Client: My target is a toluene-4-monooxygenase system B family protein from Streptomyces, possibly just one domain of it: MSAIFIRAVFDGDLMVRLIPIDDTDSVASVAEAIAHQAVGTMVFPQDRPIGVWHDENLLDPKDTVGAVGIAPMDVLRVAYV

My starting nanobody, numbered sequentially along the chain, is: EVQLQASGGGLVQAGGSLRLSCAASGRTSSIDTMAWFRQAPGKEREFVTAIHLVLDTTSYTDSVKGRFTISRDNAKNTVYLEMNSLKPEDTAVYYCATTTGFFLGITRKEENYNYWGQGTQVTVSS

Modelled complex:
Amino acid sequence: MSAIFIRAVFDGDLMVRLIPIDDTDSVASVAEAIAHQAVGTMVFPQDRPIGVWHDENLLDPKDTVGAVGIAPMDVLRVAYV
Amino acid sequence: EVQLQASGGGLVQAGGSLRLSCAASGRTSSIDTMAWFRQAPGKEREFVTAIHLVLDTTSYTDSVKGRFTISRDNAKNTVYLEMNSLKPEDTAVYYCATTTGFFLGITRKEENYNYWGQGTQVTVSS
Repeated sequence: MSAIFIRAVFDGDLMVRLIPIDDTDSVASVAEAIAHQAVGTMVFPQDRPIGVWHDENLLDPKDTVGAVGIAPMDVLRVAYV
Repeated sequence: EVQLQASGGGLVQAGGSLRLSCAASGRTSSIDTMAWFRQAPGKEREFVTAIHLVLDTTSYTDSVKGRFTISRDNAKNTVYLEMNSLKPEDTAVYYCATTTGFFLGITRKEENYNYWGQGTQVTVSS
């Protein structure tokens, strides 16, 4: 089991946040971890769906980190859609 | 397109139990959350409970906590609502509904639910 760190950016957040993730994590669980850091603090919670992007590509929340090919220190962007 | 089939309603005495089922078919891989809403005569439809199929979390309205349990069978694309300690105020038509698109938590707003089943009547006699 090995974790990597990625750079998380929630749209509207003032901070880039380091989030530990694992190959077996779903994109959904990663998004939840990112939102836990940003929403309710720097980002107002909204009752809307979100998207997660890696290199301009919208990710499927059911895919795993390993299947998407997310590398250490990659940027993941999250925003309400 | 998602189709939902709700079943299991009926007439039961106060204190009794019922189990509702909601079977999904069609593009079930796009489903994010499956929920139960209910509508009593003369009242607005209200959120009862939901299960987030991607995050594997649940939410319950306060009046049913400890009495109702939502669960799923992924192999059958079916969600269950186990209703125990039923009260006359639980009398309503129960609707299952689904969202699509990824929500960070369970939405309780009915306008966020894209697909609806036909409903099943639950009647709790005093």

Consultant: None of these binders has been made or assayed, so every structure and binding effect is a prediction.

Client: The binder's Ser30, in CDR1, grazes target Lys62, and its Leu104, in CDR3, rests against target Ala35 and Ile50. Would S30P with L104I be a step backward?

Consultant: Yes, predicted binding worsens greatly, and the mutant has no reliable pose. Proline restricts the backbone and isoleucine branches closer to it than leucine does, so either might distort its loop. The starting sequence remains the working design.

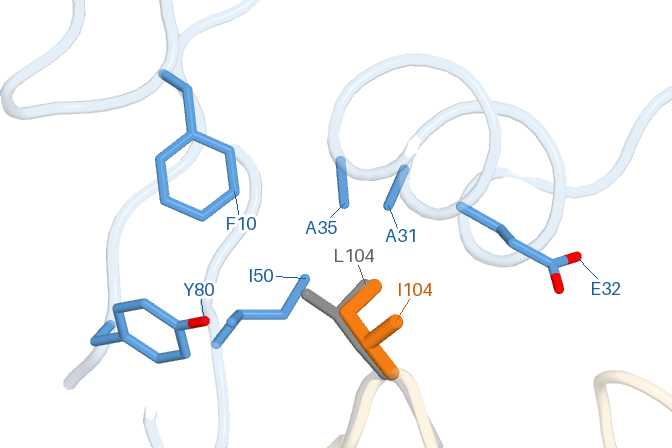
L104I near target Ala35 and Ile50, with the old side chain gray, the new one orange and target residues blue. The close-ups each come from a single predicted structure, whose polar contacts are dashed; the text goes by what most predictions agree on, which may be fewer bonds.

Client: Phe103, in the binder's CDR3, lies against target Arg48 and Pro49. What happens to binding with F103Q?

Consultant: It probably deteriorates sharply, and no dependable complex emerges. An aromatic ring offers a broad face to proline and to arginine's long side chain, which a flexible, polar glutamine may be unable to match.

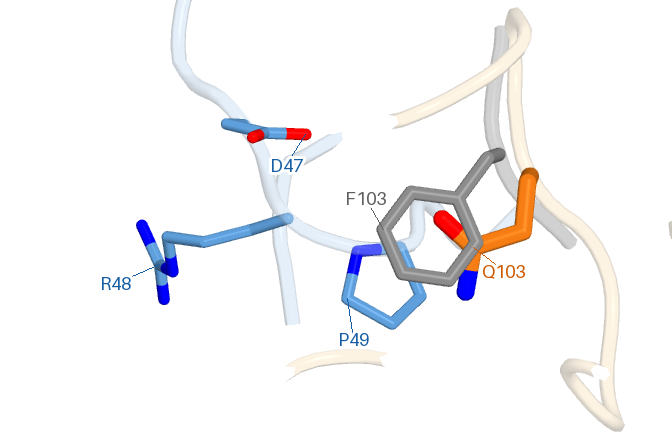
F103Q laid onto the earlier design's pose, beside target Asp47, Arg48 and Pro49.

Client: How's binding affected by F103A, at that same contact with target Arg48 and Pro49?

Consultant: Very negatively, in the prediction, again without a trustworthy pose. Alanine is nonpolar but tiny, so the site seems to need the ring's size or shape. Phe103 stays.

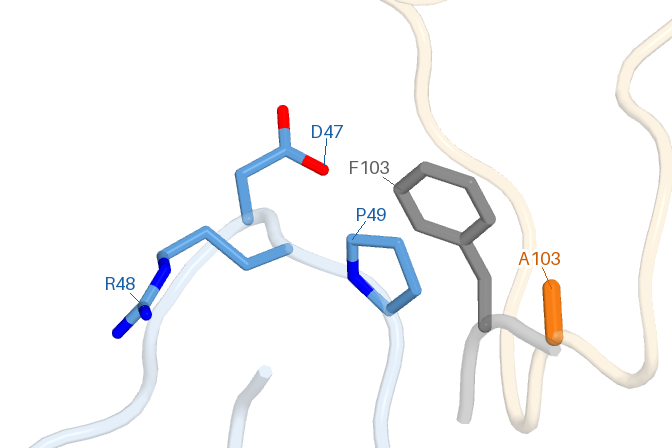
F103A superimposed on the earlier design's pose, with target Asp47, Arg48 and Pro49.

Client: The binder's Asn112, also in CDR3, hydrogen-bonds to target Asp47. Would ordering N112G give me a better binder?

Consultant: No, a much worse one is expected, and its placement is uncertain. Glycine has no side chain to donate that bond, and its flexibility may also loosen the loop.

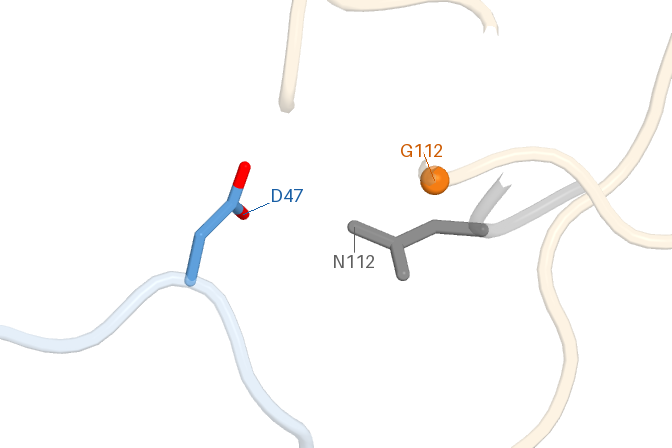
N112G beside target Asp47.

Client: Take S30T, L55I, F103Y and T107H together. The binder's Ser30 brushes target Lys62, its CDR2 Leu55 touches target Ala28 and Glu32, its Phe103 covers target Arg48 and Pro49, and its Thr107 hydrogen-bonds to target Asp47. Tell me if this compromises binding.

Consultant: Yes, predicted binding is severely compromised, with no convincing pose. Three edits look conservative, while histidine may not reproduce threonine's hydrogen bond, but I can't separate their effects.

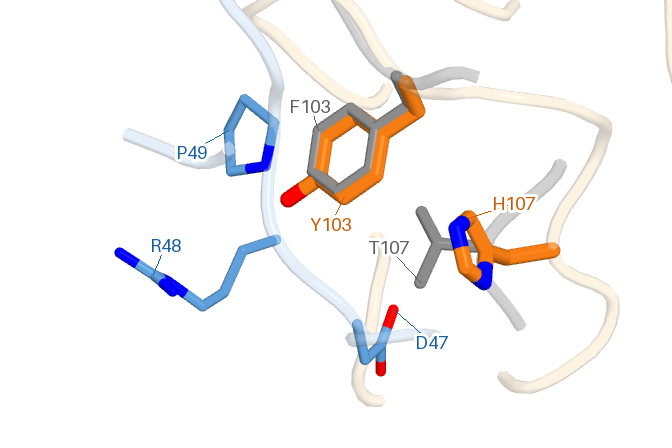
F103Y and T107H near target Asp47, Arg48 and Pro49.

Client: In CDR3, Phe102 contacts target Ala28, Ile50 and Pro61, with a backbone-to-backbone hydrogen bond to Ile50. The binder's Leu104 touches target Ala35 and Ile50, and its Lys109 and Asn112 meet target Asp47. Good or bad for binding: F102D, L104M, K109M and N112D?

Consultant: Very bad, by prediction, and the complex is too uncertain to read. Plausibly, one aspartate puts charge on a nonpolar patch and the other repels target Asp47, though no edit is isolated. We still have the starting design.

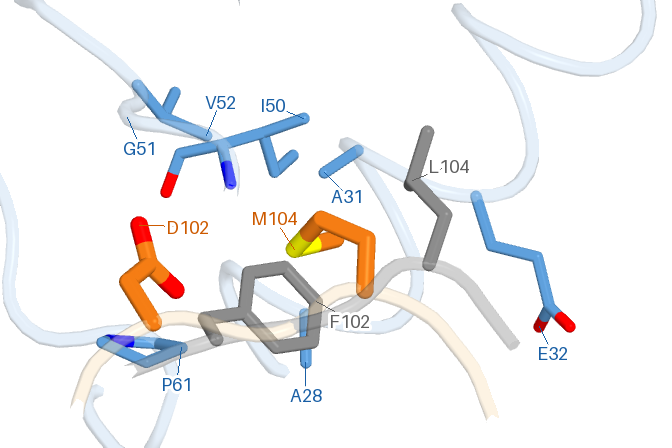
F102D and L104M laid onto the earlier design's pose, near target Ala28, Glu32, Ile50 and Pro61.

Client: His52, in the binder's CDR2, has no lasting contact with the target. Would H52N be a step backward?

Consultant: No, the prediction is more like standing still. Asparagine makes no lasting contact either, which fits the lack of change, and the edit isn't adopted.

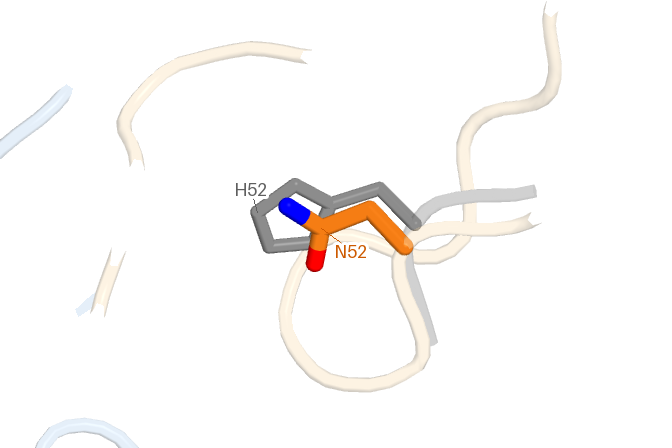
H52N, with no target residue close enough to draw.

Client: The binder's Leu55 sits on target Ala28 and Glu32, and its Gly101, in CDR3, only skims target Pro49. What happens to binding with L55M and G101E?

Consultant: It probably improves, and this becomes the working design. Met55 keeps leucine's partners, Glu101 now lies against target Pro49, and the binder's Leu104 shifts from target Ala35 to Glu32. Glutamate may supply surface that glycine lacks, and flexible methionine may fit the target's helix better, but the credit belongs to the pair.

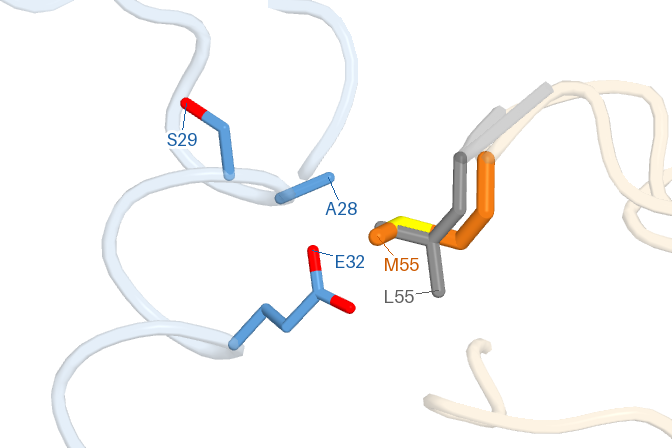
L55M against target Ala28, Ser29 and Glu32.

Client: The binder's His52 still has no steady partner on the target. How's binding affected by H52N on this new background?

Consultant: Positively, according to the prediction, so Asn52 joins the working design. It has no steady partner either, and the contacts don't explain the gain. An edit's effect can evidently depend on the surrounding sequence.

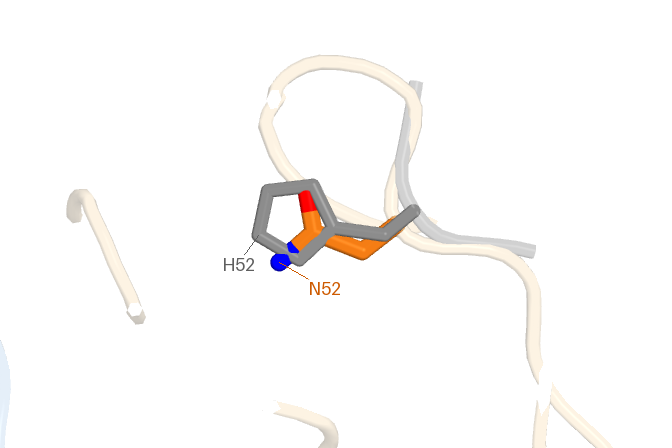
H52N in the design carrying Met55 and Glu101, with no target residue near enough to show.

Client: The binder's Phe102 now contacts target Ala28, Ala31, Ile50 and Pro61, while its Asn112 only grazes target Asp47. Would ordering F102Y with N112Y give me a better binder?

Consultant: No, a far worse one is predicted. Tyr102 keeps the backbone bond to target Ile50 and touches Pro61, but no longer nestles against Ile50 or either alanine. Tyr112 lies on target Pro49, and the binder's Leu104 loses target Ala31 and Glu32. The two larger side chains may be prying CDR3 from the helix.

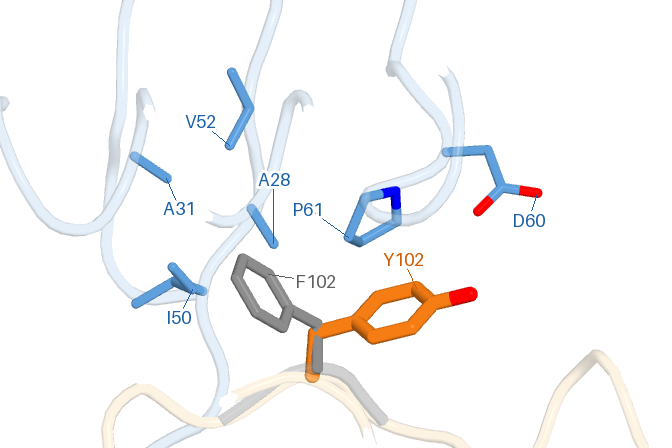
F102Y, from the mutant with N112Y, near target Ala28, Ala31, Ile50 and Pro61.

Client: Tell me if F102Y alone compromises binding, starting from that same phenylalanine on target Ala28, Ala31, Ile50 and Pro61.

Consultant: Yes, modelled binding is heavily compromised. Tyr102 keeps most contacts and adds a hydrogen bond to target Ala28's backbone, and the binder's Met55 gains target Ser29 while its Leu104 regains Ala35. However, both Tyr102 and Leu104 are now off target Ala31. In this background, the hydroxyl may cost more in fit than its bond repays.

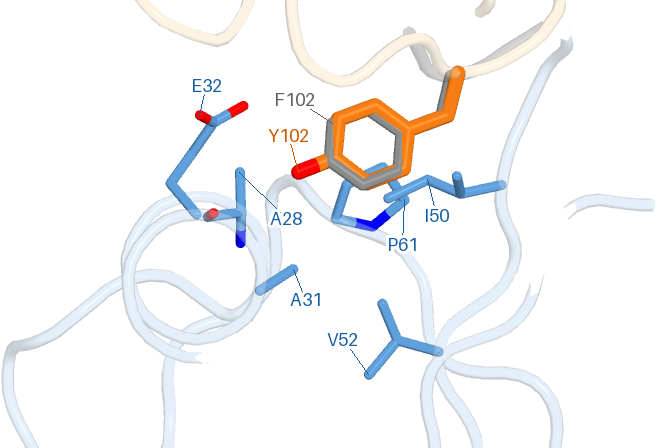
F102Y alone, among target Ala28, Ala31, Glu32, Ile50 and Pro61.

Client: The binder's Lys109 leans on target Asp47, and its Phe102 still fills that nonpolar patch. Good or bad for binding: F102Y with K109G?

Consultant: Bad, the prediction says, though less so than F102Y alone. Tyr102 hydrogen-bonds to target Glu32 as well as Ala28's backbone, with Ala31 again lost. Gly109 hardly reaches target Asp47, which the binder's Phe103 now contacts. Glycine may let the loop accommodate tyrosine better, but neither edit is kept.

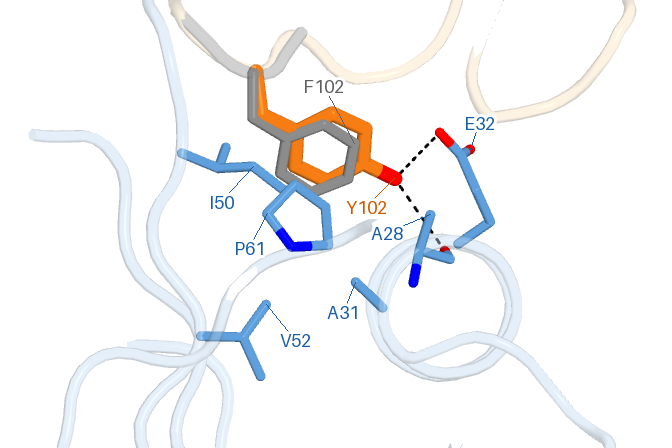
F102Y, from the mutant with K109G, near target Ala28, Glu32, Ile50 and Pro61.

Client: The binder's Ser30 grazes target Lys62, and its CDR2 Val54 rests on that lysine. With Phe102 and Lys109 placed as before, would S30E, V54I, F102Y and K109G be a step backward?

Consultant: No, a predicted step forward, and all four enter the working design. Ile54 spans target Ala28, Pro61 and Lys62. Tyr102 hydrogen-bonds to target Glu32, without the bond to Ala28. Glu30 still only brushes target Lys62, but that lysine gains a backbone hydrogen bond from the binder's Ile31 and a salt bridge with its Asp32. S30E and V54I are the only differences from the previous mutant, so together they account for the turnaround, perhaps by seating CDR1 and CDR2 more snugly.

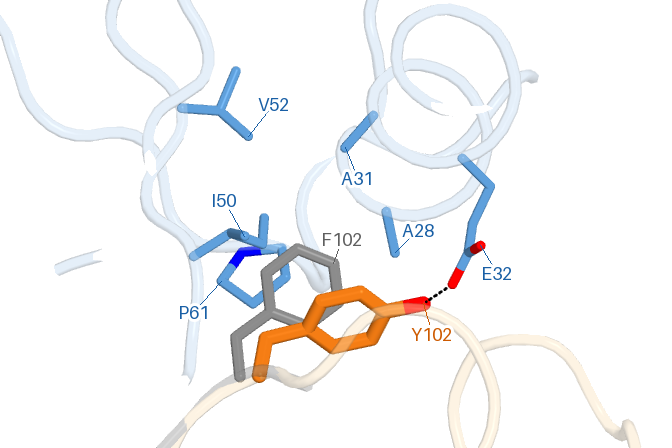
F102Y, from the mutant with S30E, V54I and K109G, near target Ala28, Glu32, Ile50 and Pro61.

Client: The binder's Ile54 bridges target Ala28, Pro61 and Lys62, and its CDR3 Gly105 makes a backbone hydrogen bond to target Glu32. What happens to binding with I54F and G105T?

Consultant: It probably deteriorates a great deal. Phe54 trades target Pro61 for Ser26, Thr105 has no stable contact, and the binder's Ile31 and Asp32 both let go of target Lys62. The ring may crowd that corner, and threonine may disfavor a backbone shape that glycine allows. We keep Ile54 and Gly105.

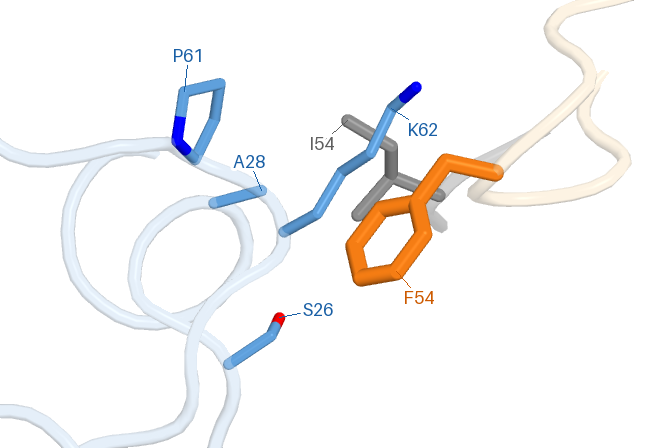
I54F near target Ser26, Ala28, Pro61 and Lys62.

Client: Beside that same Ile54, the binder's Met55 covers target Ala28, Ser29 and Glu32. How's binding affected by I54W with M55H?

Consultant: The predicted effect is strongly negative. Trp54 touches only target Lys62, and His55 scarcely reaches target Glu32. The binder's Ser29, Ile31 and Asp32 all lose their bonds to that lysine. These rigid rings seem to fit less closely than the aliphatic chains, so neither is adopted.

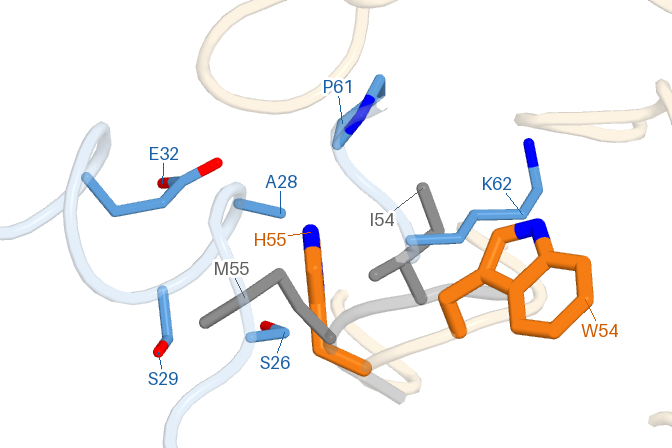
I54W and M55H near target Ala28, Ser29, Glu32, Pro61 and Lys62.

Client: The binder's Asn52 now skims target Glu32, its Ile54 spans target Ala28, Pro61 and Lys62, its Glu101 rests on target Pro49, and its Tyr102 hydrogen-bonds to target Glu32. Would ordering N52K, I54W, E101M and Y102F give me a better binder?

Consultant: No, expect a much worse one. Lys52 finds no steady partner, Met101 keeps target Pro49, and Phe102 regains target Ala31 but loses Glu32. Trp54 misses target Pro61, and the binder's Ile31 and Asp32 again release target Lys62. That recurring loss makes bulk at binder position 54 a suspect, although it is never changed alone.

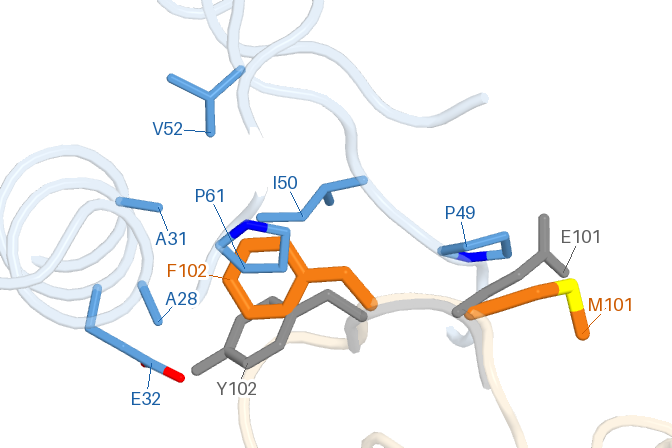
Y102F and E101M near target Ala28, Ala31, Glu32, Pro49, Ile50 and Pro61.

Client: Which design comes out best overall?

Consultant: The one carrying S30E, H52N, V54I, L55M, G101E, F102Y and K109G, which has a confidently modelled interface and is predicted to bind far better than the start: EVQLQASGGGLVQAGGSLRLSCAASGRTSEIDTMAWFRQAPGKEREFVTAINLIMDTTSYTDSVKGRFTISRDNAKNTVYLEMNSLKPEDTAVYYCATTTEYFLGITRGEENYNYWGQGTQVTVSS

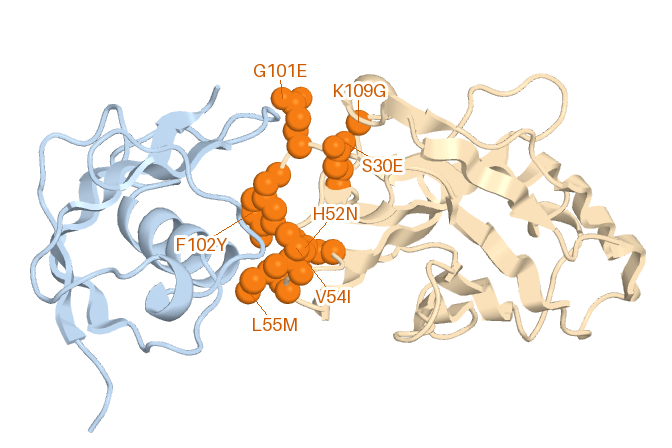
The whole final complex, with the target pale blue, the binder pale orange and side chains that differ from the start as orange spheres.

Client: So what does this target want from a binder?

Consultant: The predictions favor a nonpolar core in CDR3. That means an aromatic residue at 102, its backbone paired with target Ile50, Phe103 over target Arg48 and Pro49, and Leu104 against target Phe10, Glu32, Ala35, Ile50 and Tyr80. Tyrosine at 102 comes out ahead only alongside the accompanying edits at 30, 54 and 109.

Around that core, they favor the binder's Thr107 and Asn112 hydrogen-bonding to target Asp47, Gly105 bonding to target Glu32, and Glu101 on target Pro49. In CDR2, the aliphatic Ile54 and Met55 suit the surface around target Ala28. In CDR1, the backbones of Ser29 and Ile31 and the charge of Asp32 hold target Lys62.

They disfavor small or polar replacements for Phe103 and glycine at 112. With less certainty, since these edits come in groups, they also disfavor rings at binder positions 54 and 55 and aspartate at 102 or 112. Extra negative charge near target Asp47 deserves caution, as the binder's Glu111 already sits close to it.